A binder for this site has to satisfy several kinds of chemistry at once. The target, a DUF2442 domain-containing protein from Phycisphaerae, presents a tryptophan and other hydrophobic side chains beside positive and negative charges and a stretch of strand. The problem is to cover the greasy surface without burying polar groups that have no partner.

The target sequence, which may be one domain of the protein, is: MKSSKRGQNTSDLEVTNISQHGFWLWLNGTEYFLPFARFPWFKDATIAEITDVELLHGHHLHWPRLDVDLSAEMLQDPTKYPLVSK

The starting nanobody is: QVQLQESGGGSVQAGGSLRLSCVASGSGLRVDVMDWYRQAPGKQRELVAGITRDGTTIYGDFVKGRFTISRDNAKNTVYLQMDSLKPEDTAVYYCAAIVKSSSGQPYQYWGHGTQVTVSS

Residues are numbered sequentially along each chain, not by an antibody scheme. All structures and binding changes here are computed, and none is measured in the lab.

In the starting model, binder residues D32, I98, K100 and P106 gather around the target's W41. The binder's D35 and D54 form salt bridges with the target's R38 and K43, respectively. Each trial alters the incumbent, meaning the best design so far, and is judged against it.

Trial 1 is I58Y, in CDR2, and predicted engagement of the target wanes sharply. The binder's I58 rests against the target's R38, whereas the tyrosine variant yields no reliable complex, so there are no new contacts to inspect. A long, rigid ring may not fit where the branched isoleucine does. The starting design remains the incumbent.

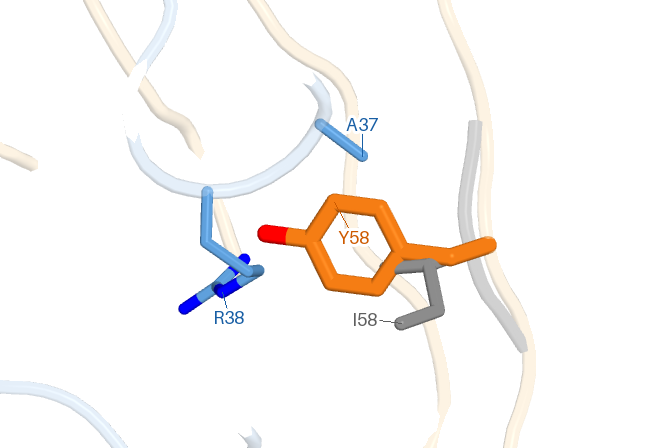
I58Y laid onto the earlier design's pose near target A37 and R38, with the old side chain gray, the new one orange and target residues blue. Here and below, any dashes link polar atoms that lie close in one sampled model; the description keeps to bonds found in a majority of the models.

In trial 2, S102Y in CDR3 gives a weaker predicted binder than the incumbent. Serine only grazes the target's D67, and tyrosine does no more. The added ring finds no partner, but the contacts do not explain the decline. S102 stays.

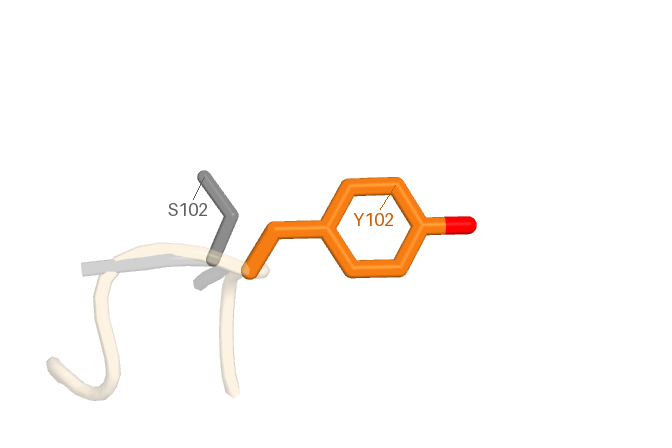
S102Y, with no target residue close enough to be drawn.

Trial 3 makes P106A, also in CDR3, and this variant is predicted to bind better. Proline lies against the target's W41, L70 and M74. Alanine keeps only W41 of these, but adds a backbone-to-backbone hydrogen bond with the target's D69. Proline has no amide hydrogen to donate, so replacing it plausibly lets the loop pair with the target's strand.

The whole pose also shifts. Binder V33 now meets target R38, and the framework residue Y37 reaches target P78 and T79. Binder D35 and I58 lose their contacts with R38, and binder T56 leaves target A37. P106A is carried forward.

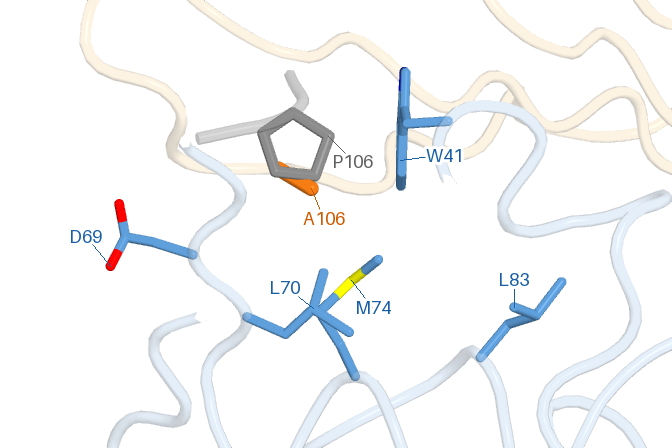
P106A with target W41, D69, L70, M74 and L83.

Trial 4 evaluates I98F in CDR3, which badly hurts predicted binding. The incumbent's I98 nestles against the target's R38 and W41, and with phenylalanine no dependable pose emerges. Both side chains are hydrophobic, so size or shape is the likely difficulty. I98 is retained.

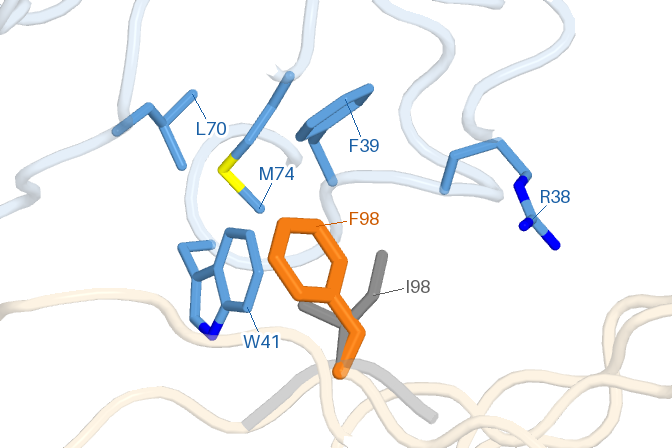
I98F with target R38, F39, W41, L70 and M74.

When I98T is applied in trial 5, binding should weaken greatly. Threonine still touches the target's W41 but no longer R38. The pose moves, and binder D35, Y37 and L47 take up contacts with R38, while binder Y37, Q44 and Q108 lose interactions with target P78, T79 and R38, respectively. Taken with phenylalanine, this suggests that the position needs a closely fitting hydrocarbon, neither bulkier nor smaller and more polar. The incumbent stands.

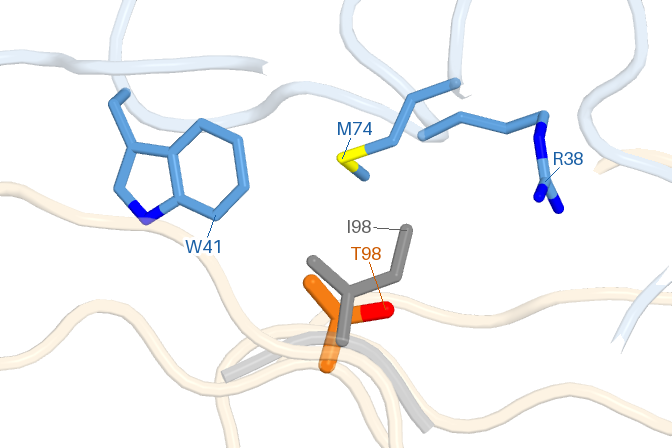
I98T with target R38, W41 and M74.

With D35E in CDR1, trial 6, predicted engagement intensifies. Since the pose shifted in trial 3, the binder's D35 has had no stable contact, and glutamate restores the salt bridge to the target's R38. The charge is the same, so the gain probably comes from the reach of an extra methylene. The incumbent now carries D35E and P106A.

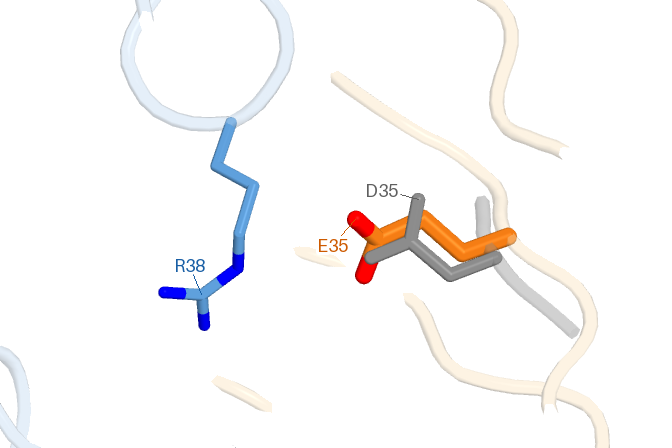
D35E with target R38.

Trial 7 combines E35D and A106W, giving a far weaker predicted binder with no credible pose. The incumbent uses these positions for the salt bridge to target R38 and for contacts with target W41 and D69. Aspartate at 35 is compatible with a modelled complex in trial 3, so suspicion falls mainly on the tryptophan, which is probably too large for the space. Neither substitution is kept.

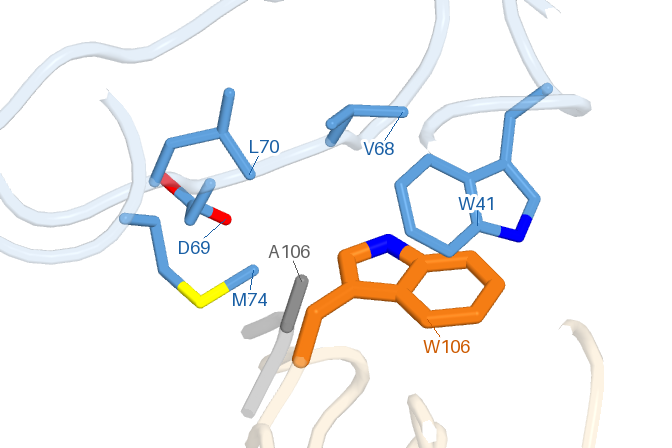
A106W laid onto the earlier design's pose, with target W41, V68, D69, L70 and M74.

Trial 8 tries K100Y in CDR3, and the variant is expected to bind much worse. The binder's K100 lies along the target's W41 and V68, a reminder that lysine is largely a flexible hydrocarbon chain. Tyrosine leaves the complex without a trustworthy pose, perhaps because a stiff ring cannot follow the same path. K100 remains.

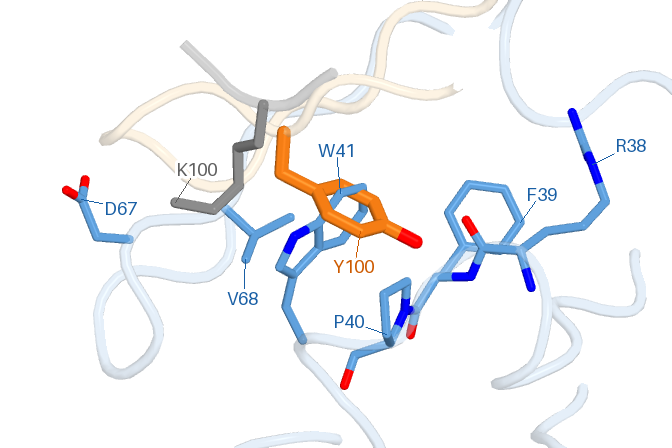
K100Y laid onto the earlier design's pose, with target R38, F39, P40, W41, D67 and V68.

Trial 9 tests T56L in CDR2, which neither helps nor hurts predicted binding. Threonine just brushes the target's K43, while leucine settles against both A37 and K43, and binder T52 gains contact with target A37 and P40. Additional contacts do not necessarily improve a design, and the incumbent keeps T56.

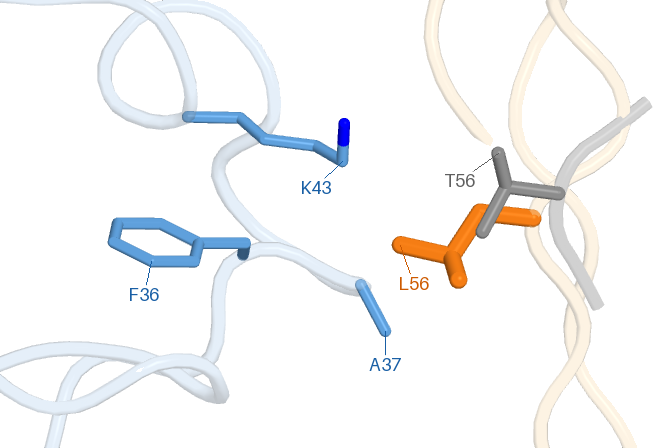
T56L with target F36, A37 and K43.

When Q105S and A106P are applied together in trial 10, binding should weaken. The binder's Q105 leans on the target's D69 and hydrogen-bonds to its backbone, whereas serine scarcely reaches it. Proline touches target W41, L70, M74 and Y81 but forfeits alanine's backbone bond to D69. The pose shifts, and this trial alone cannot divide the blame. The pair is dropped.

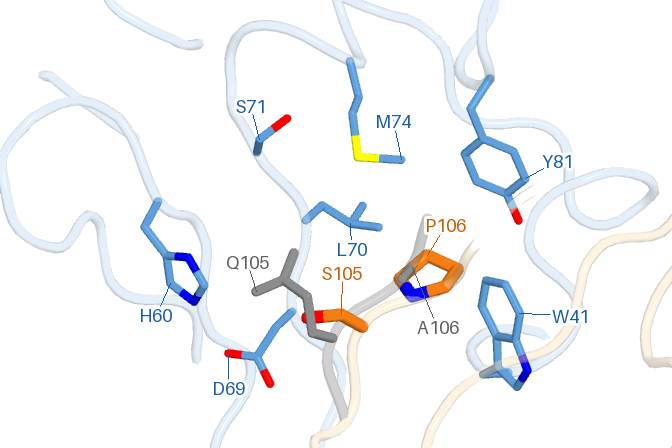
A106P and Q105S with target W41, H60, D69, L70, S71, M74 and Y81.

Trial 11 makes A106P alone, and predicted engagement again wanes. Proline makes the same exchange as in trial 10, with the same changes elsewhere. Binder Y37 trades target P78 for a hydrogen bond to R38, binder T52 gains target A37 and P40, and binder Q44 loses target T79. Proline is therefore enough to cause a decline, and its wider hydrophobic contact apparently cannot repay the lost backbone bond and altered pose. A106 stays.

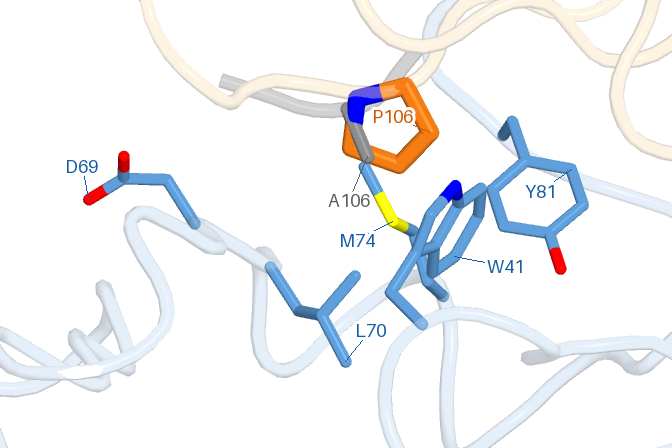
A106P with target W41, D69, L70, M74 and Y81.

In trial 12, V33Y in CDR1 produces a much weaker predicted binder. Valine sits against the target's R38 and P40, while tyrosine touches A37 and R38 and gives up P40. Binder I98 and A106 gain target M74, but binder Q108 loses it and Q44 loses target T79. The ring seems to disturb the fit well beyond its own position, and V33 is retained.

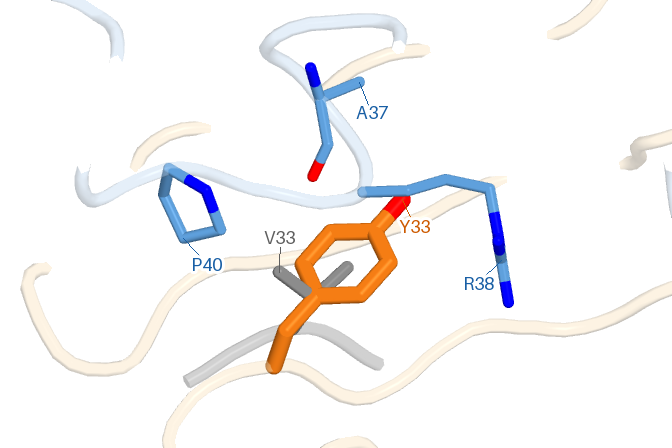
V33Y with target A37, R38 and P40.

Trial 13 introduces D32S in CDR1, and the variant is predicted to bind far worse. Serine, like aspartate, touches and hydrogen-bonds to the target's W41, and binder T52 even gains target P40. The contacts do not account for this result. A carboxylate may accept the hydrogen bond more strongly or help shape the loop, but that is conjecture. D32 stays.

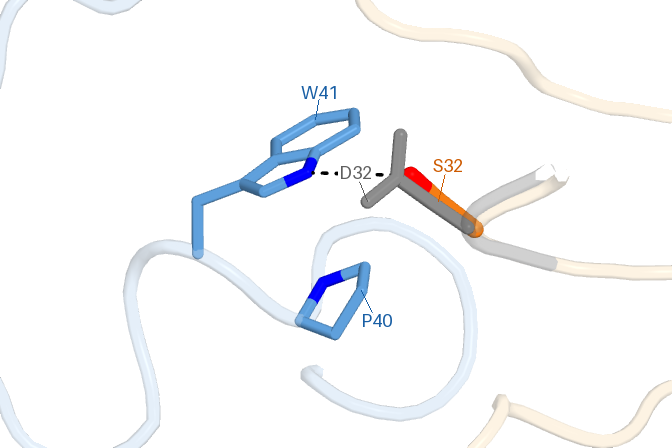
D32S with target P40 and W41.

Trial 14 evaluates T57W in CDR2 together with A106V, and the pair helps predicted binding. The binder's T57 has no lasting contact, and tryptophan only skims target A37. Valine keeps alanine's contact with target W41 and its backbone bond to D69, and adds L70 and M74. Elsewhere, binder Y37 gains a hydrogen bond to target R38 but leaves T79, binder Q108 loses its bond to R38, and binder T52 meets target A37 and P40.

Valine appears to unite much of proline's hydrophobic coverage with alanine's backbone pairing. Neither substitution is tested alone, however, so the credit belongs to the pair. Both join D35E in the new incumbent.

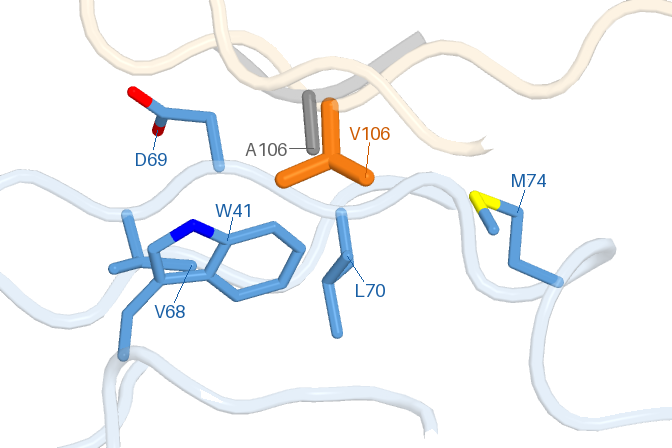
A106V with target W41, V68, D69, L70 and M74.

When Q105V is applied in trial 15, binding should stay about the same. Valine still rests on the target's D69 but lacks glutamine's hydrogen bond to that residue's backbone, so this particular bond seems dispensable. The incumbent keeps Q105.

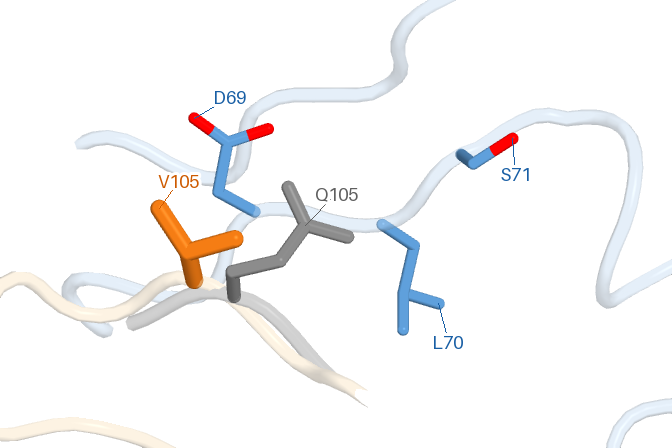
Q105V with target D69, L70 and S71.

Trial 16 pairs T52Y in CDR2 with Q105Y, and predicted engagement falls steeply. Binder T52 touches target A37 and P40, but its replacement keeps only P40. Binder Y105 lies against target H60 and D69 without glutamine's hydrogen bond. The pose shifts, and binder D32 loses its hydrogen bond to target W41. Either ring could be responsible, and both are discarded.

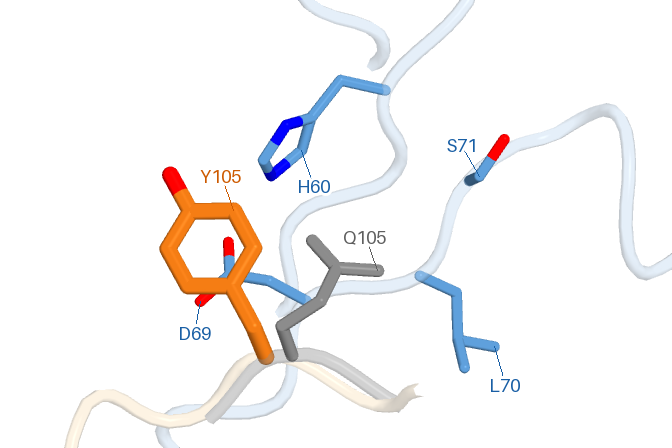
Q105Y with target H60, D69, L70 and S71.

In trial 17, V106H makes a far weaker predicted binder. Histidine retains target W41, L70 and the backbone pairing with D69, adds a further hydrogen bond to that backbone, and trades M74 for V68. Its neighbours change too. Binder K100 leaves target W41 and V68 for a salt bridge with D67, and binder G104 loses its backbone bond to D69. The bulkier, polar ring probably disrupts the loop's fit, so V106 stays.

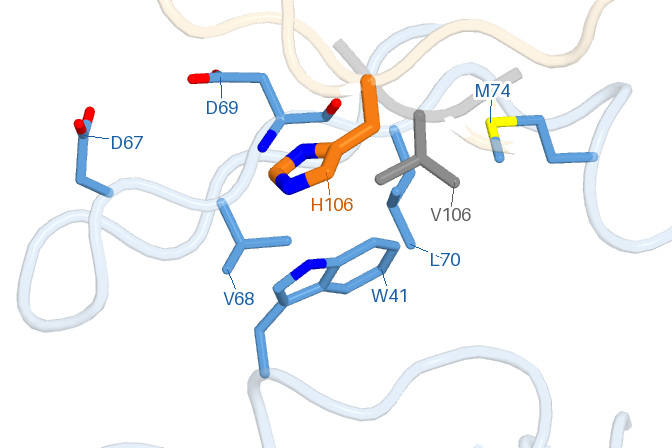
V106H with target W41, D67, V68, D69, L70 and M74.

Trial 18 makes V106M, and this variant is expected to bind much worse. Methionine keeps target W41, L70 and the backbone bond to D69, and reaches F39, F42 and V68 while losing M74. Binder D32 and Q105 lose their hydrogen bonds to target W41 and D69, respectively. The longer chain may reach deeper at the cost of unsettling the surrounding interface. The incumbent is unchanged.

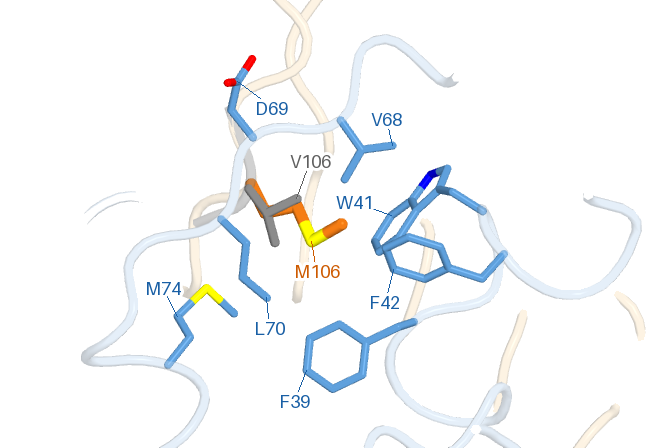
V106M with target F39, W41, F42, V68, D69, L70 and M74.

The overall best is the trial 14 design, which differs from the start by D35E, T57W and P106V. It has a confidently modelled interface and is predicted to bind far better than the starting nanobody.

Its sequence is: QVQLQESGGGSVQAGGSLRLSCVASGSGLRVDVMEWYRQAPGKQRELVAGITRDGTWIYGDFVKGRFTISRDNAKNTVYLQMDSLKPEDTAVYYCAAIVKSSSGQVYQYWGHGTQVTVSS

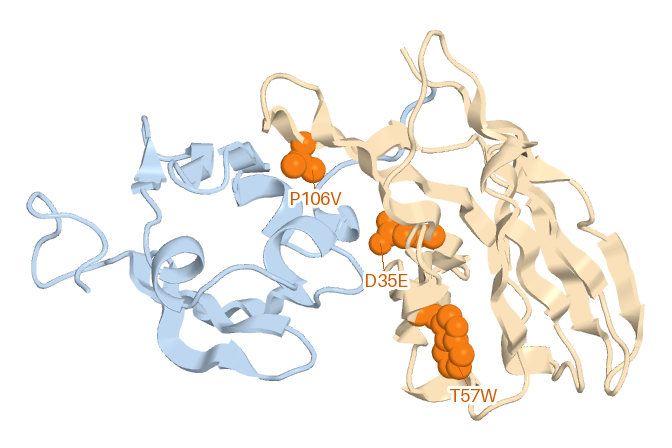
The whole final complex, with the target pale blue, the binder pale orange and the side chains that differ from the start shown as orange spheres.

The predictions favor a binder that surrounds the target's W41 with closely fitted side chains: aspartate at 32, isoleucine at 98, lysine at 100 and a small hydrophobic residue at 106. Position 106 does best when it can also pair its backbone with target D69, and the best design uses valine there, reaching target L70 and M74. The target's R38 calls for the reach of glutamate at binder position 35, with a compact valine at 33 against R38 and P40. The binder's D54 salt bridge to target K43 and its framework contacts with target P78, T79 and L83 complete the modelled interface, though those binder residues are never varied.

Binder positions 56 and 105 tolerate leucine and valine, respectively, and the separate value of W57 is unknown. The predictions disfavor proline or larger side chains at 106, serine at 32, threonine at 98, and aromatic rings at 33, 58, 98, 100 and 102. Against this target, they reward a side chain that fits while leaving its neighbours' interactions intact over one that simply touches more surface.